# Side-chain replacements in a minibinder against a Raoultibacter RelB/DinJ family antitoxin

The binder covers a largely helical surface of the target, a type II toxin-antitoxin system antitoxin from Raoultibacter. Two target helices and nearby loops present nonpolar patches bordered by charged side chains. All structures and binding outcomes here come from computation, and none has been tested experimentally.

Target sequence: MYTTVSARLDARLKEEAEAVLSALGISHSAAIAALYSQIVFQQGLPFDVRIPRKNARMGLSYWELRDAVRGIAESCEVRAVWLYGPYATGAADAGSSIDLRIDAEEGSDFDTESFARAVEHLLGVPVRASLTPNLSRKFLNAIKETEEILYERG

Starting binder sequence: SSLLSLDEAIRAVEEGKARARITFMRDERGNPSVLIQFFDVETGELIFNELIPLKGKRGRVNPYVVSVHLSSSKEDVEILKFLIKQILKRAQ

Co-folded model of the target and the binder:
Amino acid sequence: MYTTVSARLDARLKEEAEAVLSALGISHSAAIAALYSQIVFQQGLPFDVRIPRKNARMGLSYWELRDAVRGIAESCEVRAVWLYGPYATGAADAGSSIDLRIDAEEGSDFDTESFARAVEHLLGVPVRASLTPNLSRKFLNAIKETEEILYERG
Amino acid sequence: SSLLSLDEAIRAVEEGKARARITFMRDERGNPSVLIQFFDVETGELIFNELIPLKGKRGRVNPYVVSVHLSSSKEDVEILKFLIKQILKRAQ
């Protein structure tokens, strides 16, 4: 006996995923059935981001960077996370780090170093994180035109 | 019967007997959530498994599901303890 699954997806995500599946010769139904089979078999989600993080910066998309930061930040005592530096300006190369500016929740003793290590572990790219109060006004003004919001506590 | 407590699972990672997988996702109601899993390194069996809903706005499933994989190295244990502490503070 068969039944159906339906989901509302971001239209661009759906289009891009369909293109990949089509290129591989895999139908949507087959992909969903394989996912569900693996969920049951493994008793969990059967996948992670598969890009080799340590040396694969050329393949690191803005979406991967943003989703990694958002996922970890949502679980942490932070109100906002901003991207600045080479990854924000488009000037990143093999030696570049991901630079994050963090607004921590008031009253928290937020460990920015551990946050940076968690993001770095996930993405395989060096991460530097700084709390906003620890940055000078001059520095904040200098990055204001190029920094990008990655996460904001809703 | 074979599942450990969270503290026991963390200790198992410290002792090199387990590894952790922490997945940042949304639950079926759309709450931001974290799936915390620990696995025995020799058998591959699941020894801890909890989905913890977090405070925050509901939304649709994110386009990407991201996971952090942590082993028994000193650095990984420090990351694991940091994440668990933060998750518990953010839990609904």

Each variant is made from, and compared with, the best design so far, called the current lead.

## The second helix and the approach to the fourth strand

The first variant changes isoleucine 79 to glutamate in the binder's second helix, where Ile79 rests against target Arg117, Ala118 and His121. Predicted binding is greatly reduced. No reliable bound arrangement emerges, probably because a carboxylate is a poor substitute for nonpolar packing, even beside an arginine.

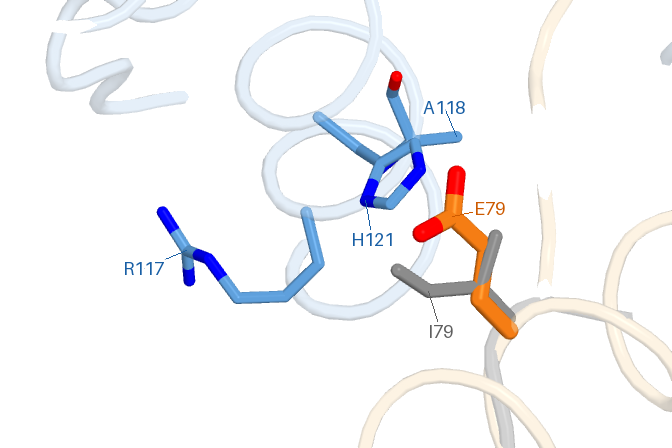
Isoleucine 79 to glutamate, overlaid on the earlier pose near Arg117, Ala118 and His121, with the old side chain gray, the new one orange and target residues blue. Each close-up shows one of several predicted models, with close polar atoms joined by dashes; the text counts only contacts that most of the models share.

Binder loop residue 62 has no consistent target contact when it is changed, asparagine 62 to glutamate. Predicted binding is improved, and this variant becomes the current lead. Glu62 forms a salt bridge with target Arg66, a likely source of the gain. Binder Arg26 also pairs with target Glu74, and binder Tyr64 settles against target Arg70 and Gly71.

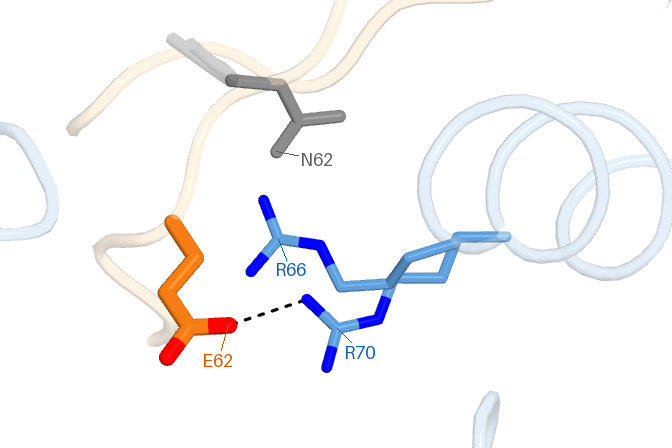
Asparagine 62 to glutamate near target Arg66 and Arg70, with the old binder overlaid on the new pose.

The next variant combines glutamine 37 to asparagine, in the second strand, with histidine 69 to leucine, in the fourth. Gln37 grazes target Gln43, while the backbone of His69 hydrogen-bonds to target His121. The pair is expected to hurt binding. Leu69 keeps the backbone bond and lies against target Asp48, Asn37 has no stable contact, and the salt bridges of binder Arg26 and Glu62 disappear. Leucine may be a poor neighbor for aspartate, but neither replacement is tested alone.

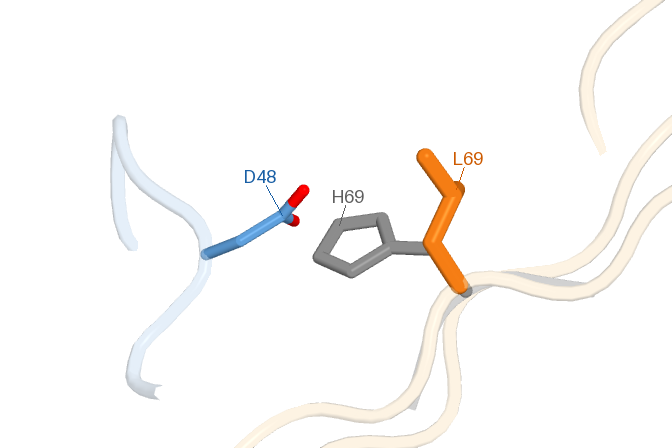
Histidine 69 to leucine beside target Asp48.

Valine 61 to threonine alters a binder loop residue with no regular target partner. Predicted binding is essentially unchanged, so the current lead stands. Thr61 only brushes target Arg70, apparently too lightly to matter.

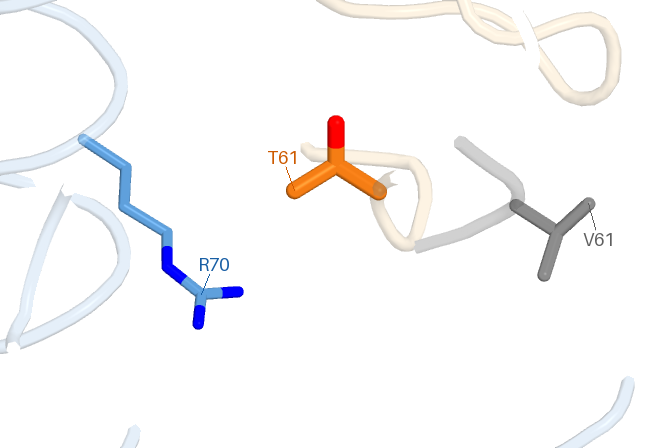
Valine 61 to threonine near target Arg70, with the old binder overlaid on the new pose.

## The target helix around Ala118

Isoleucine 79 to valine shortens the binder side chain that meets target Arg117, Ala118 and His121. A large reduction in predicted binding follows. Val79 retains Arg117 and Ala118 but no longer reaches His121, and binder Tyr64 loses target Asp67. Isoleucine's extra carbon seems necessary to fill the site.

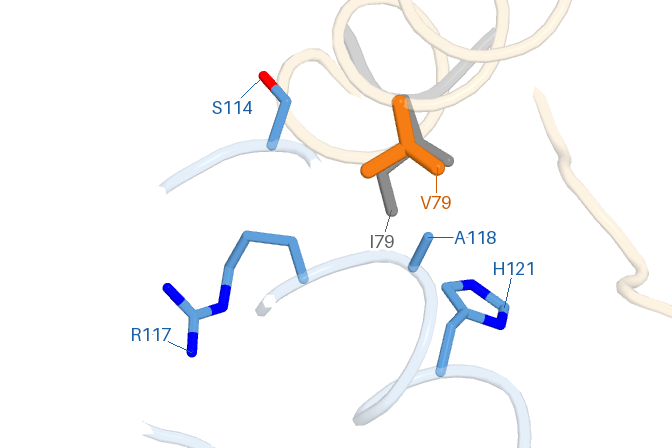
Isoleucine 79 to valine among target Ser114, Arg117, Ala118 and His121.

Isoleucine 79 to tryptophan offers the same target patch a large aromatic ring. This is expected to hurt binding severely. The model cannot place the binder with confidence, plausibly because the ring is too bulky.

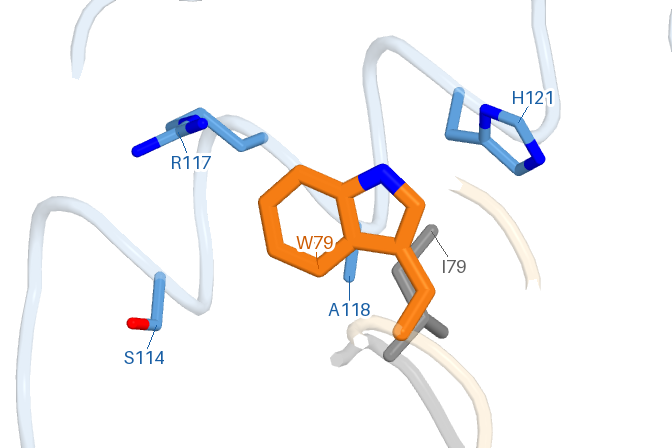
Isoleucine 79 to tryptophan among target Ser114, Arg117, Ala118 and His121.

With isoleucine 79 to arginine, a long, positive side chain takes over the position facing Arg117, Ala118 and His121. Predicted binding is sharply reduced, again without a dependable pose. Repulsion from target Arg117 may contribute, but the series points more broadly to a need for a nonpolar side chain of the right size. Ile79 is retained.

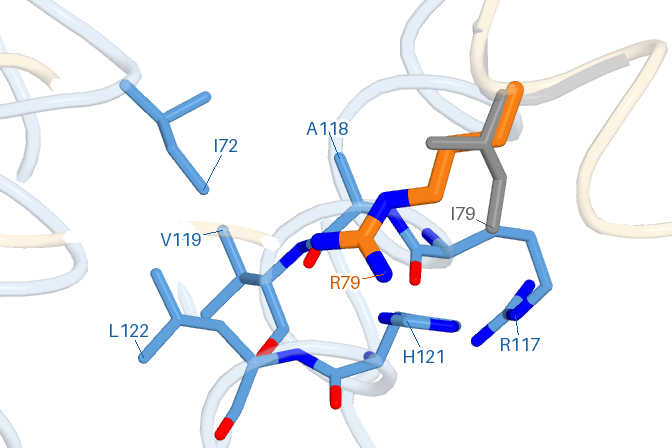
Isoleucine 79 to arginine, overlaid on the earlier pose, with target Ile72, Arg117, Ala118, Val119, His121 and Leu122.

Earlier in the same binder helix, aspartate 76 to proline removes a side chain that hydrogen-bonds to target His121. Predicted binding stays about level, and the replacement is not kept. Pro76 leans on His121 and binder Glu75 gains a salt bridge with target Arg117, which may together offset the lost bond.

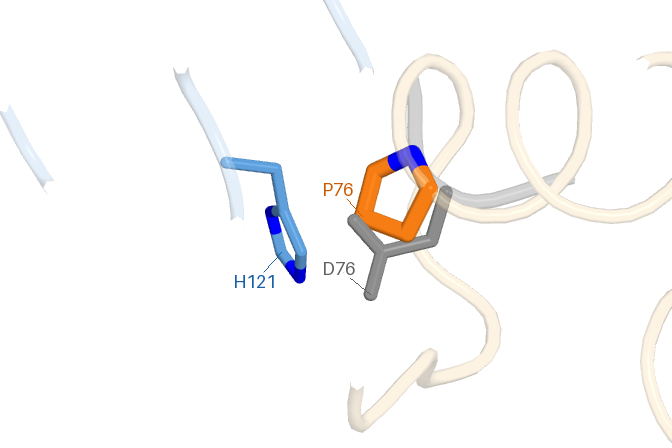
Aspartate 76 to proline beside target His121.

## The target surface around Ser75 and Cys76

Phenylalanine 82 to leucine replaces a ring on the binder's second helix that contacts target Cys76, Phe110, Asp111, Ser114 and Phe115. The change is expected to hurt binding greatly. No trustworthy complex is obtained, and leucine is probably too small to span this partly aromatic pocket.

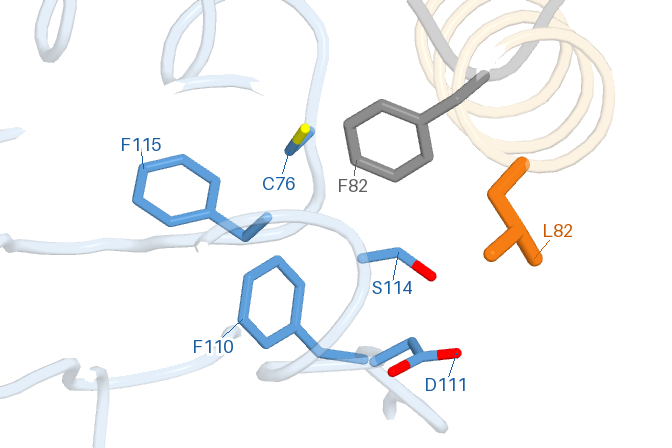
Phenylalanine 82 to leucine with target Cys76, Phe110, Asp111, Ser114 and Phe115.

In the binder's first strand, phenylalanine 24 to glycine deletes the ring covering target Gly71, Ile72 and Ser75. Predicted binding falls steeply. Gly24 scarcely reaches Gly71, and binder Leu54 and Tyr64 also lose contacts along this target helix. The ring likely fills the space over small target residues and supports its neighbors.

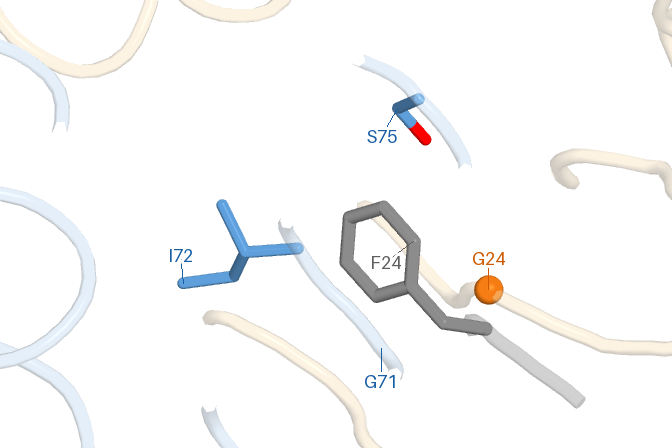
Phenylalanine 24 to glycine opposite target Gly71, Ile72 and Ser75.

Tyrosine 64 to phenylalanine removes the hydroxyl from a fourth-strand binder residue lying on target Asp67, Arg70 and Gly71. Predicted binding is reduced. Phe64 keeps only Gly71, and binder Leu83 loses target Ala118. The hydroxyl may suit the charged surroundings, although Tyr64 shows no hydrogen bond to the target in the current lead.

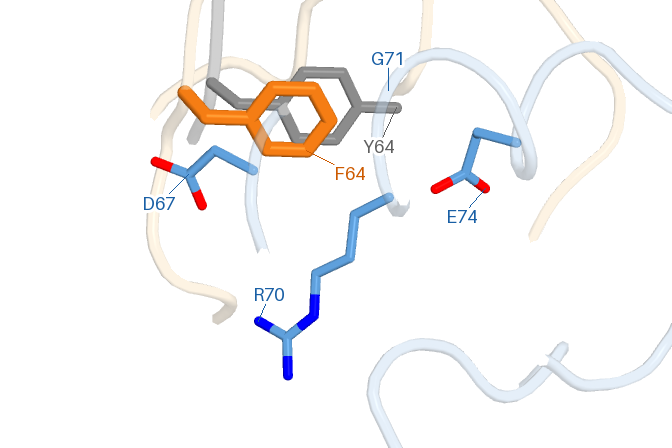
Tyrosine 64 to phenylalanine with target Asp67, Arg70, Gly71 and Glu74.

## Target Glu74 and the surrounding loops

Lysine 57 to leucine affects a binder loop residue in faint contact with Gly154, the target's last residue. It is expected to hurt binding and is not adopted. Leu57 lies against target Arg153, and binder Tyr64 gains a hydrogen bond to target Glu74, so the contacts do not explain the decline.

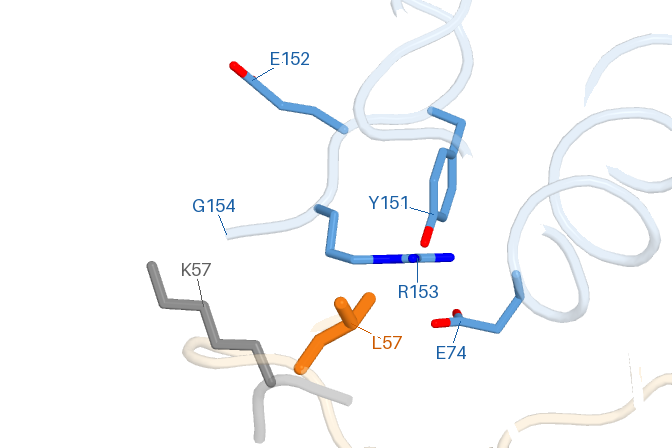
Lysine 57 to leucine with target Glu74, Tyr151, Glu152, Arg153 and Gly154.

Arginine 26 to glutamine and proline 32 to serine are made together, in the binder's first and second strands. Arg26 forms a salt bridge with target Glu74, and Pro32 rests on the same residue. Predicted binding is improved, and both replacements enter the current lead. Ser32 maintains the contact, whereas Gln26 hardly meets Glu74. Binder Arg58 takes over the salt bridge and also hydrogen-bonds to the backbone of target Glu152. This exchange may explain the gain, which cannot be assigned to either replacement alone.

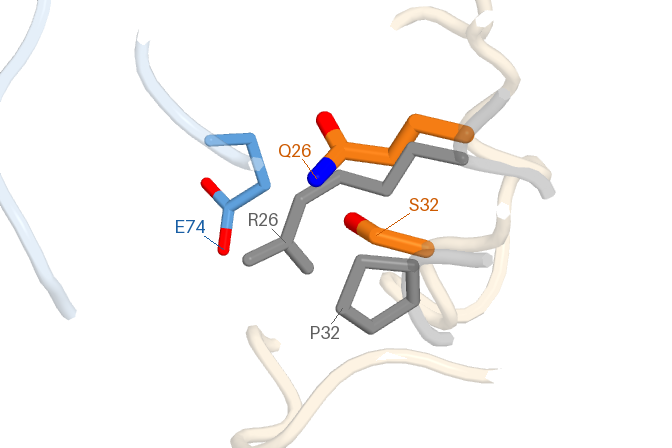
Arginine 26 to glutamine and proline 32 to serine around target Glu74.

Threonine 23 to leucine changes a first-strand binder residue that just reaches target Leu45. There is no appreciable effect on predicted binding, and Thr23 stays. Leu23 finds no lasting contact, suggesting a peripheral position. Hydrogen bonds from binder Gln37 and Asp76 are lost without evident cost.

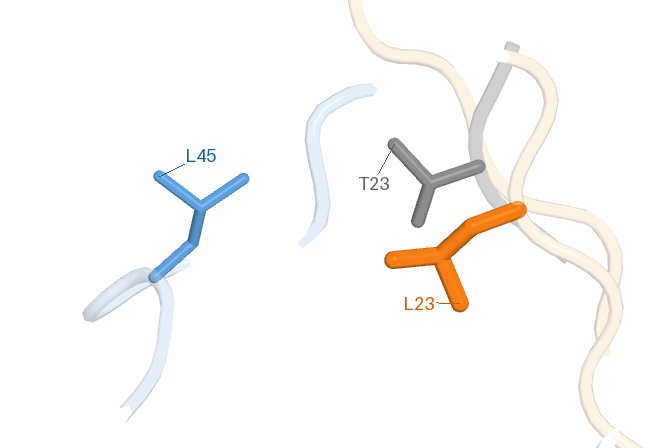
Threonine 23 to leucine near target Leu45.

## The fourth strand and second helix

Valine 68 to methionine lengthens a fourth-strand binder side chain that touches target Leu122. The replacement is expected to help binding and joins the current lead. Met68 keeps Leu122 and extends to target Ala118, so its flexible, nonpolar chain probably fills space that valine leaves open.

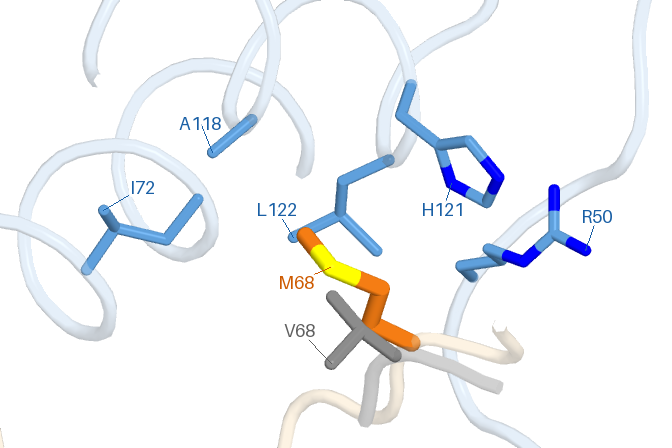
Valine 68 to methionine with target Arg50, Ile72, Ala118, His121 and Leu122.

Another variant pairs tyrosine 64 to phenylalanine with glutamine 86 to valine. Binder Tyr64 lies on target Asp67, Arg70 and Gly71, while Gln86, in the second helix, contacts target Cys76 and Phe110 and hydrogen-bonds to the backbone and side chain of Glu77. Predicted binding is greatly reduced. Phe64 keeps the tyrosine's contacts, but Val86 touches only Ser75 and Cys76, and binder Ile87 loses its backbone bond to target Ser75. The missing hydrogen bonds plausibly add to the cost seen earlier for Phe64, though Val86 is never tested alone.

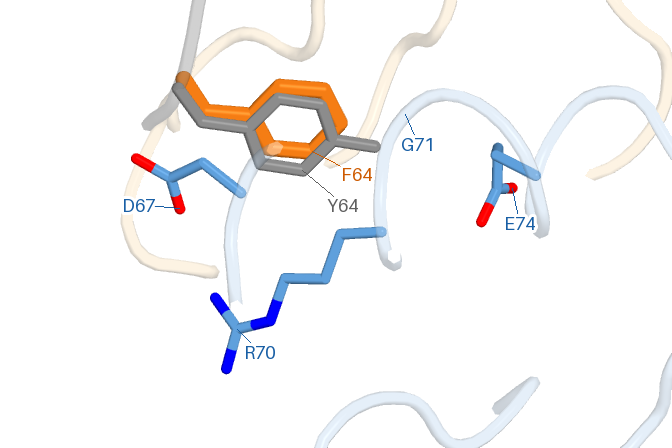
Tyrosine 64 to phenylalanine with target Asp67, Arg70, Gly71 and Glu74.

Phenylalanine 82 to leucine is then repeated in the current lead, where the ring still meets target Cys76, Phe110, Asp111, Ser114 and Phe115. Predicted binding is reduced, though less drastically than before. Leu82 contacts only Ser114, again suggesting that it underfills the pocket, and Phe82 is retained.

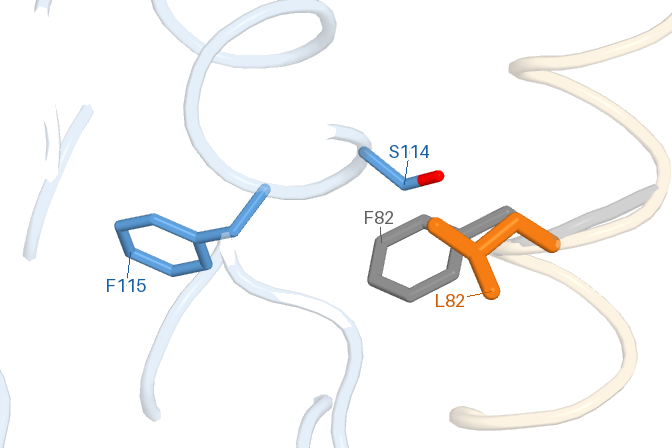
Phenylalanine 82 to leucine near target Ser114 and Phe115, with the old binder overlaid on the new pose.

## The final design and what the target favors

The best design carries arginine 26 to glutamine, proline 32 to serine, asparagine 62 to glutamate and valine 68 to methionine. Its interface is modelled with confidence, and its predicted binding is greatly improved over the start.

Final binder sequence: SSLLSLDEAIRAVEEGKARARITFMQDERGNSSVLIQFFDVETGELIFNELIPLKGKRGRVEPYVVSMHLSSSKEDVEILKFLIKQILKRAQ

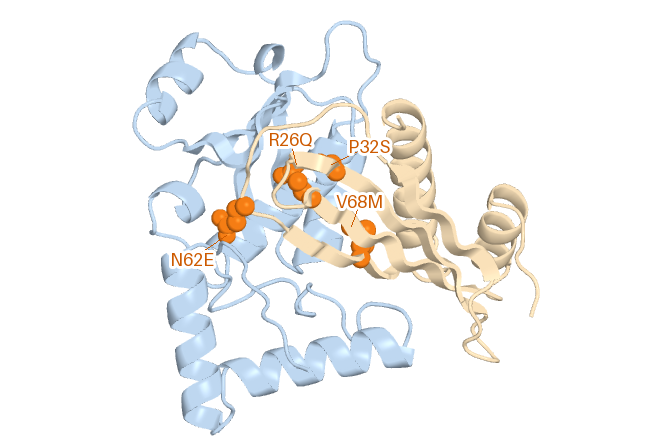
The final complex, with the target pale blue, the binder pale orange and side chains that differ from the start shown as orange spheres.

The predictions favor closely fitted nonpolar side chains at the heart of the interface. Binder position 79 prefers isoleucine against target Ala118 and His121, position 82 an aromatic ring beside target Phe110 and Phe115, and position 24 a large side chain such as phenylalanine over target Gly71. At position 68, methionine's reach toward target Ala118 and Leu122 is preferred to valine.

Around this core, the predictions favor polar partners: binder Glu62 for target Arg66, Arg58 for target Glu74, and Tyr64 along target Asp67 and Arg70. Binder Gln86 and His69 are also worth keeping, although the evidence comes from paired replacements. Positions 23, 61 and 76 tolerate the replacements tried. The changes to avoid are charge or altered size at 79, smaller side chains at 24 or 82, loss of the hydroxyl at 64, and leucine at 57.